Design review of a nanobody against a bacterial tetratricopeptide repeat protein

Target sequence: VKQDYLKAREWFEKAANQGYVNAQYNLGMMYVNGYGVKQDYLKAKEYFGKACDNKDQDACRNYKILNQQGY

Starting nanobody, numbered sequentially along the chain: EVQLVESGGGLVQPGGSLRLSCAASGRTFNAVLMGWYRQAPGKGRELVAGIAGDGTVLGYADSVKGRFTISRDNAKNTLYLQMNSLRPEDTAVYYCAFWERTSGGQFSPILDYWGQGTLVTVSS

All structures and binding effects here are computed estimates that only experiments could confirm.

The first candidate was I110->V in CDR3, where isoleucine had packed on target Y5 and N26 and made a backbone hydrogen bond to Y5. Once the swap was in, predicted affinity was higher, and this became the reference. Valine left Y5 and packed on target Y25 and N26, while CDR1 and CDR2 gained contacts. The smaller side chain may have let the nanobody seat better.

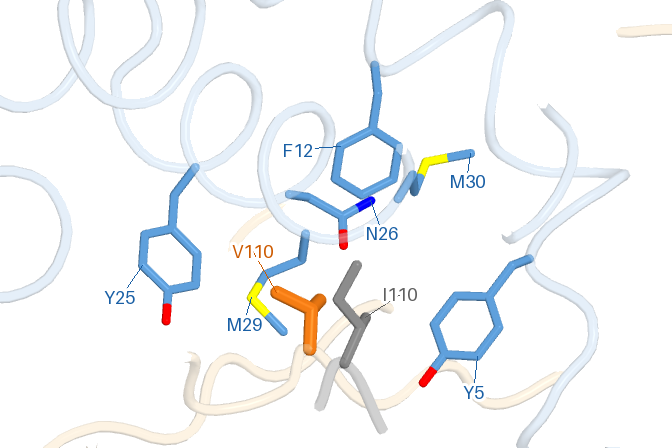
I110->V beside target Y5, Y25 and N26, with the old side chain gray, the new one orange and target residues blue. In every panel, a dashed line is a polar contact in that particular model; some don't hold up in repeat predictions, and the text doesn't count them.

E100->V/D112->I changed two CDR3 acids. E100 had no steady contact, while D112 hydrogen-bonded to the backbone of target Q3 and D4. In silico, affinity improved over the reference, and both swaps were kept. V100 also lacked steady contact, but I112 packed on target Y5, and framework Y37 engaged target D4. Removing negative charge near D4 plausibly helped, though neither swap was tested alone.

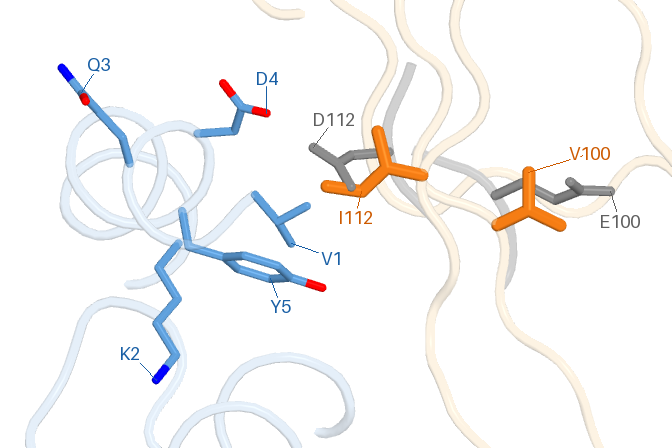
E100->V/D112->I with target residues V1 through Y5.

L33->R/R101->Y replaced a CDR1 leucine resting on target F12 and a CDR3 arginine that hydrogen-bonded to target N22, packed on Y25 and formed a salt bridge with D56. The computed verdict was strongly detrimental. No reliable binding arrangement emerged. Putting charge against F12 and removing it beside D56 could each have been responsible.

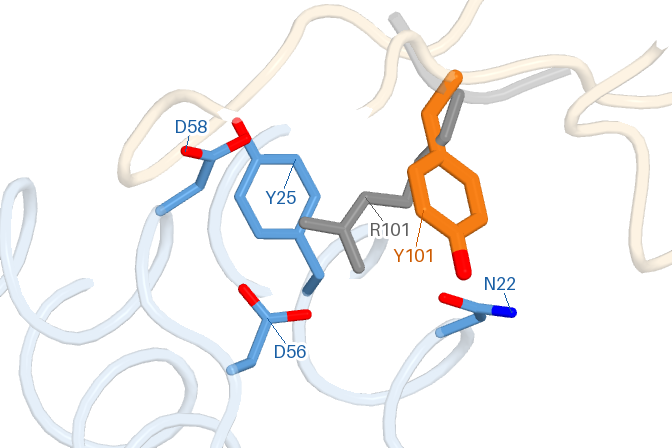
R101->Y laid onto the earlier design's pose, with target N22, Y25, D56 and D58.

W99->M/F107->L altered two CDR3 aromatics. W99 lay on target Y5, A8 and F12, and F107 sat among target M29, V32, F48, N62, I65 and L66. With these swaps, the modelled binder held the target far less firmly. Its position became uncertain, suggesting that at least one site needed a broad ring and that hydrophobicity alone was insufficient.

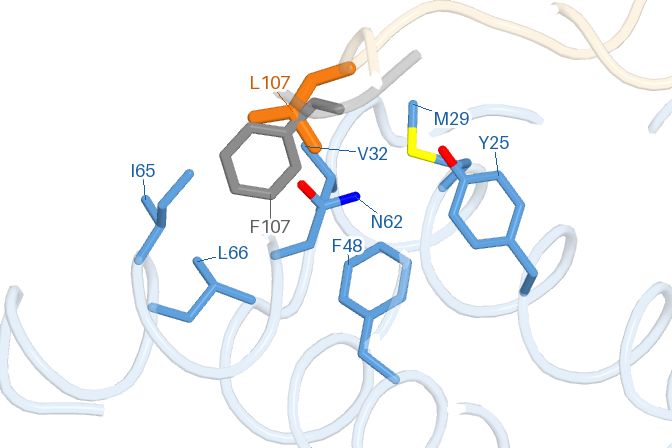
F107->L among target M29, V32, F48, I65 and L66.

In T56->F/G104->N, the CDR2 threonine had packed on and hydrogen-bonded to target Y20, and the CDR3 glycine had bonded through its backbone to target D58. The predicted interaction suffered greatly. F56 packed on target Q18 and Y20, but N104 made no steady contact. The extra packing apparently could not make up for losing both hydrogen bonds.

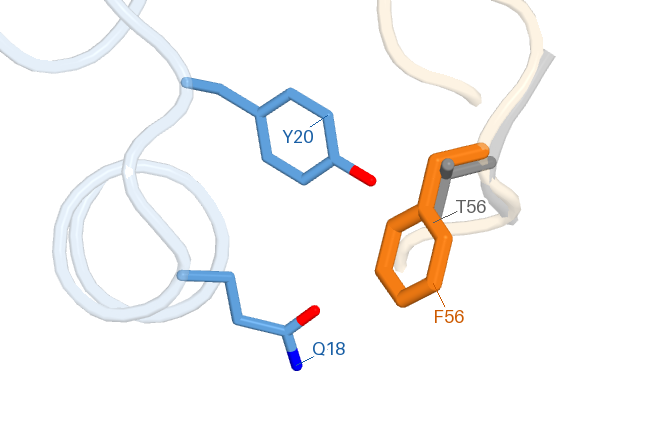
T56->F beside target Q18 and Y20.

V32->Q changed a CDR1 valine nestled against target F12, N22 and N26. The binder bearing it underperformed the reference in prediction. Glutamine retained only N22, and framework L47 lost target A8. A long polar side chain was probably a poor substitute for compact packing on the F12 ring.

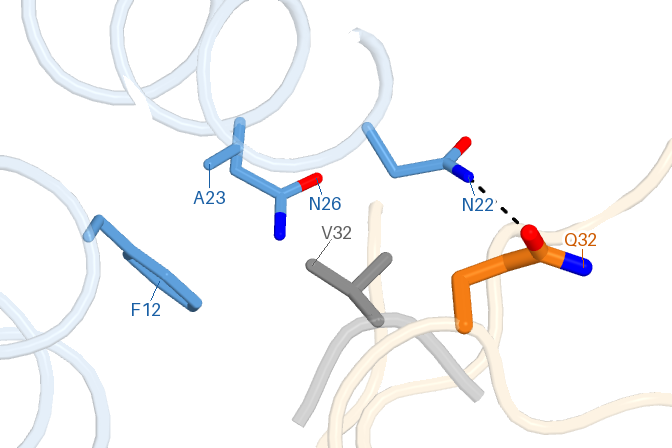
V32->Q with target F12, N22, A23 and N26.

V32->Q/Q106->T paired that swap with one at a CDR3 glutamine that lay against target I65. With both in the sequence, expected affinity was lower than the reference's. T106 still reached I65, while Q32 had no steady partner. Since V32->Q had declined on its own, it could account for this result.

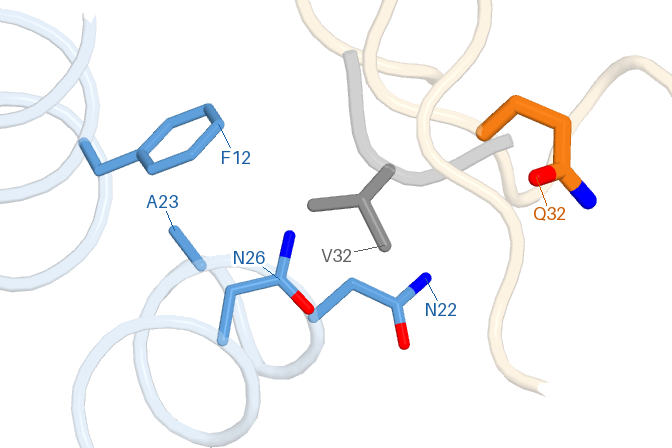
V32->Q in the paired candidate, with target F12, N22, A23 and N26.

S108->G removed the side chain of a CDR3 serine whose backbone hydrogen-bonded to target Y25. In silico, affinity fell far below the reference, and no dependable complex was found. Glycine could in principle make the same bond, so the contacts did not explain the loss. Added flexibility may have unsettled the loop beside binder F107.

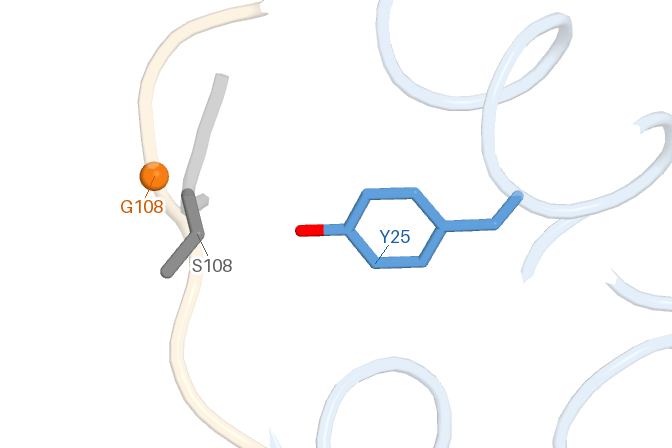
S108->G laid onto the earlier design's pose, with target Y25.

R101->Y/I112->F put aromatics in place of the arginine serving target N22, Y25 and D56 and the isoleucine on target Y5. The pair was predicted to be severely detrimental and could not be placed with confidence. The loss of the arginine's salt bridge was again a likely cause, although the bulk of F112 may have contributed.

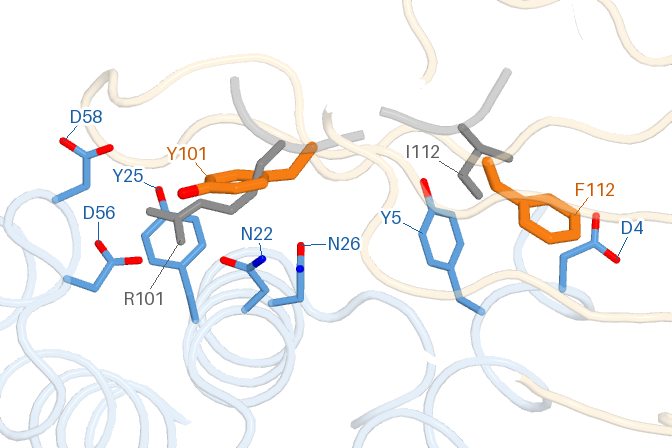
R101->Y/I112->F with target D4, Y5, N22, Y25 and D56.

Q106->T/V110->P changed the CDR3 residues that packed on target I65 and on target Y25 and N26, respectively. The modelled binder gripped much less firmly. T106 only grazed I65, P110 shifted to target Y5, and framework Y37 lost target D4. New contacts with target N33 and Y35 suggested a rearranged loop, perhaps forced by proline's rigid backbone.

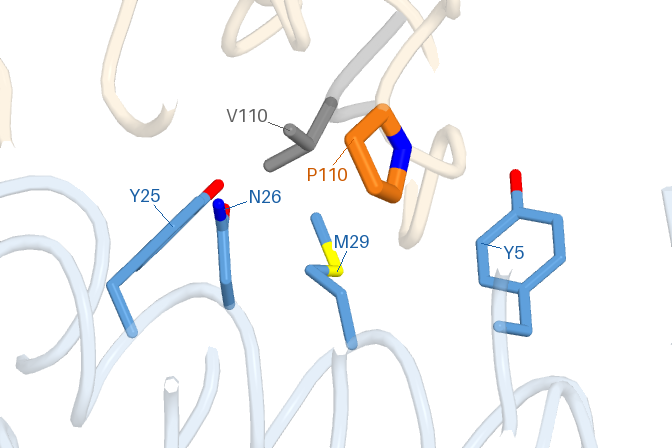
V110->P with target Y5, Y25, N26 and M29.

L33->K/S108->Y replaced the leucine on target F12 and the serine bonded to target Y25. The computed interaction suffered heavily, leaving no trustworthy pose. Lysine, like arginine earlier, would bring charge to a nonpolar contact, while tyrosine could crowd the loop. Their effects could not be separated.

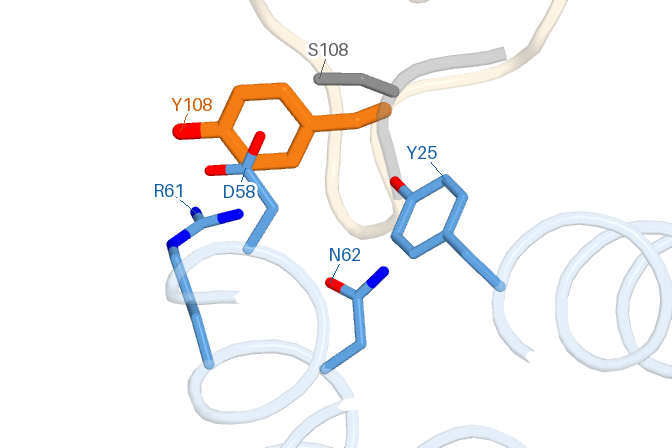
S108->Y with target Y25, D58, R61 and N62.

V110->L enlarged the valine packed on target Y25 and N26. This binder was predicted to underperform the reference by a wide margin. Leucine kept both partners, but binder V32 lost target F12, Y37 lost its hydrogen bond to target D4, and L47 lost target K7. As valine had also beaten isoleucine, even one extra carbon here seemed to disturb the wider fit.

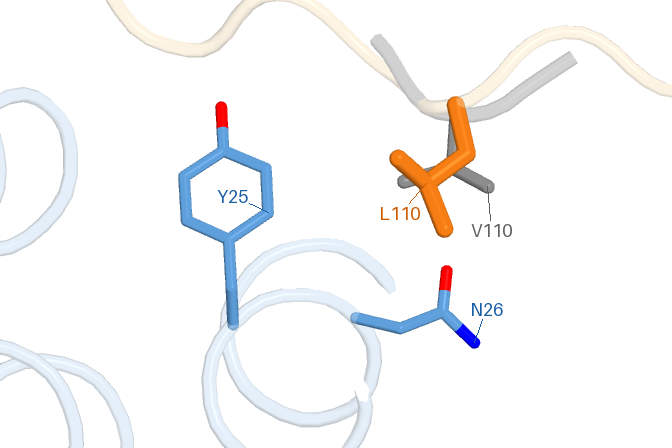
V110->L against target Y25 and N26.

A52->V/S103->T slightly enlarged a CDR2 alanine with no steady contact and a CDR3 serine that brushed target D58. Once both were in, predicted affinity rose, making this the reference. V52 packed on target Y20, whereas T103 still only brushed D58. The new nonpolar contact was the likelier source of the gain, though it was not isolated.

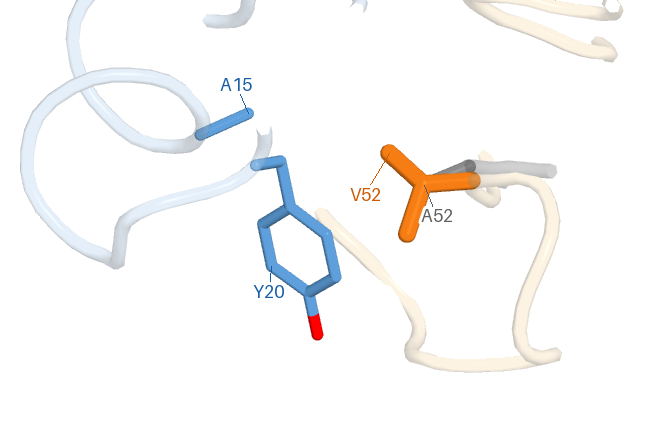
A52->V beside target A15 and Y20.

G50->S/R101->N changed a CDR2 glycine that skimmed target W11 and the arginine engaging target N22, Y25 and D56. Computed affinity declined sharply relative to the reference, and the pose was unresolved. Asparagine can hydrogen-bond but lacks arginine's reach and charge, which probably mattered. Serine might also have crowded W11.

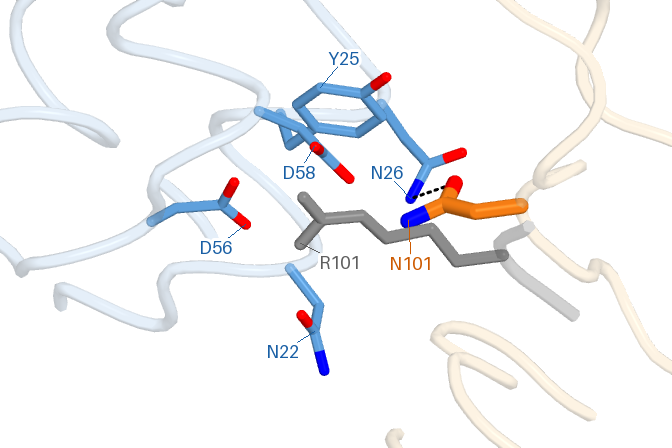
R101->N with target N22, Y25, N26, D56 and D58.

P109->D replaced a CDR3 proline in only faint contact with target M29. The verdict from modelling was highly detrimental. Aspartate made just glancing contacts with target M29, N33 and Y35, while the R45 salt bridge to target D4 and the G104 bond to target D58 disappeared. Those distant losses suggested that proline had been holding the loop in shape.

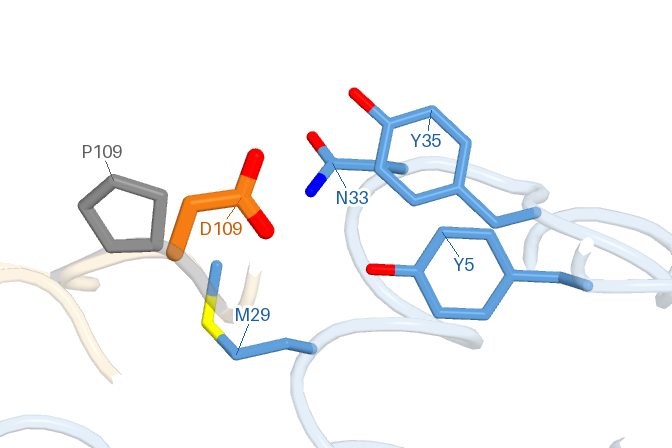
P109->D with target Y5, M29, N33 and Y35.

D54->H/L58->I altered two CDR2 residues, an aspartate at the fringe of target Y20 and a leucine on target W11 and A15. With them, the binder was predicted to hold on more firmly, and both joined the reference. H54 had no steady contact. I58 kept the leucine's partners and added packing and a backbone hydrogen bond with target K14, while V52 reached target A15. A closer fit along this helix may explain the pair's gain.

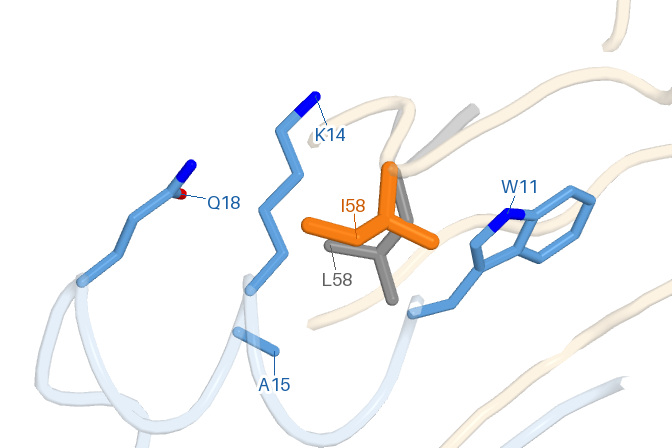
L58->I with target W11, K14, A15 and Q18.

F107->W/I112->N enlarged the phenylalanine in the pocket around target F48 and made the residue on target Y5 polar. The predicted interaction suffered badly. W107 kept most pocket contacts but lost target L66 and the backbone bond to N62. N112 moved to target Q3, and the bonds from Y37 and R45 to target D4 vanished. Either an oversized ring or lost Y5 packing could have shifted the binder.

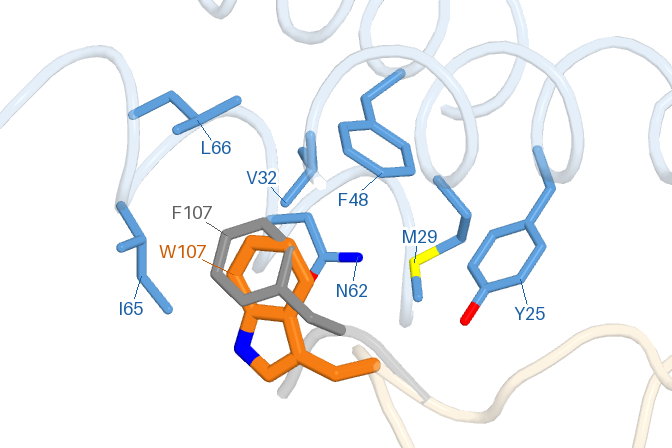
F107->W among target M29, V32, F48, N62, I65 and L66.

The best design carried A52->V/D54->H/L58->I/E100->V/S103->T/V110 unchanged from the first candidate's I110->V, together with D112->I. It was predicted to bind far better than the start, with a confidently modelled interface.

Final sequence: EVQLVESGGGLVQPGGSLRLSCAASGRTFNAVLMGWYRQAPGKGRELVAGIVGHGTVIGYADSVKGRFTISRDNAKNTLYLQMNSLRPEDTAVYYCAFWVRTTGGQFSPVLIYWGQGTLVTVSS

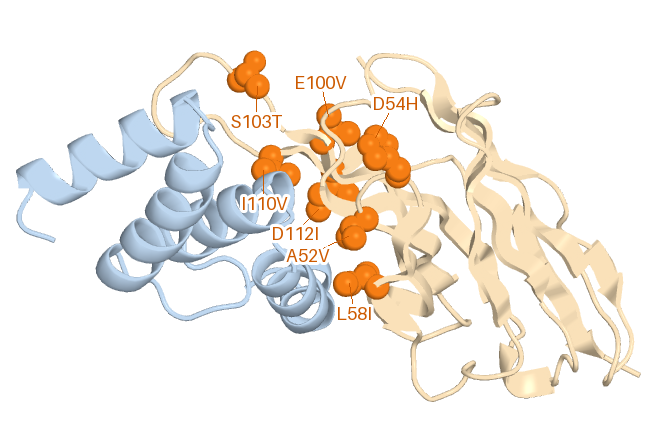
The whole final complex, with the target pale blue, the binder pale orange and side chains that differ from the start as orange spheres.

Overall, the predictions favored a CDR3 with F107 in the pocket of target M29, V32, F48, I65 and L66, W99 across target Y5, A8 and F12, and R101 reaching target N22, Y25 and D56. Every candidate that replaced one of these fared far worse, although each carried a second swap. Single swaps gave firmer support for keeping S108 and P109, probably for loop shape, and for compact valines at binder positions 32 and 110.

Around that core, the models preferred modest nonpolar side chains: L33 on target F12, V52 on A15 and Y20, I58 on W11, K14 and A15, and I112 on Y5. The best design also kept T56 bonded to target Y20, G104 to target D58, and framework Y37 and R45 to target D4. The predictions argued against extra bulk at 110, a long polar residue at 32 and changes that disturb the CDR3 loop, and more tentatively against positive charge at 33 or an acid at 112.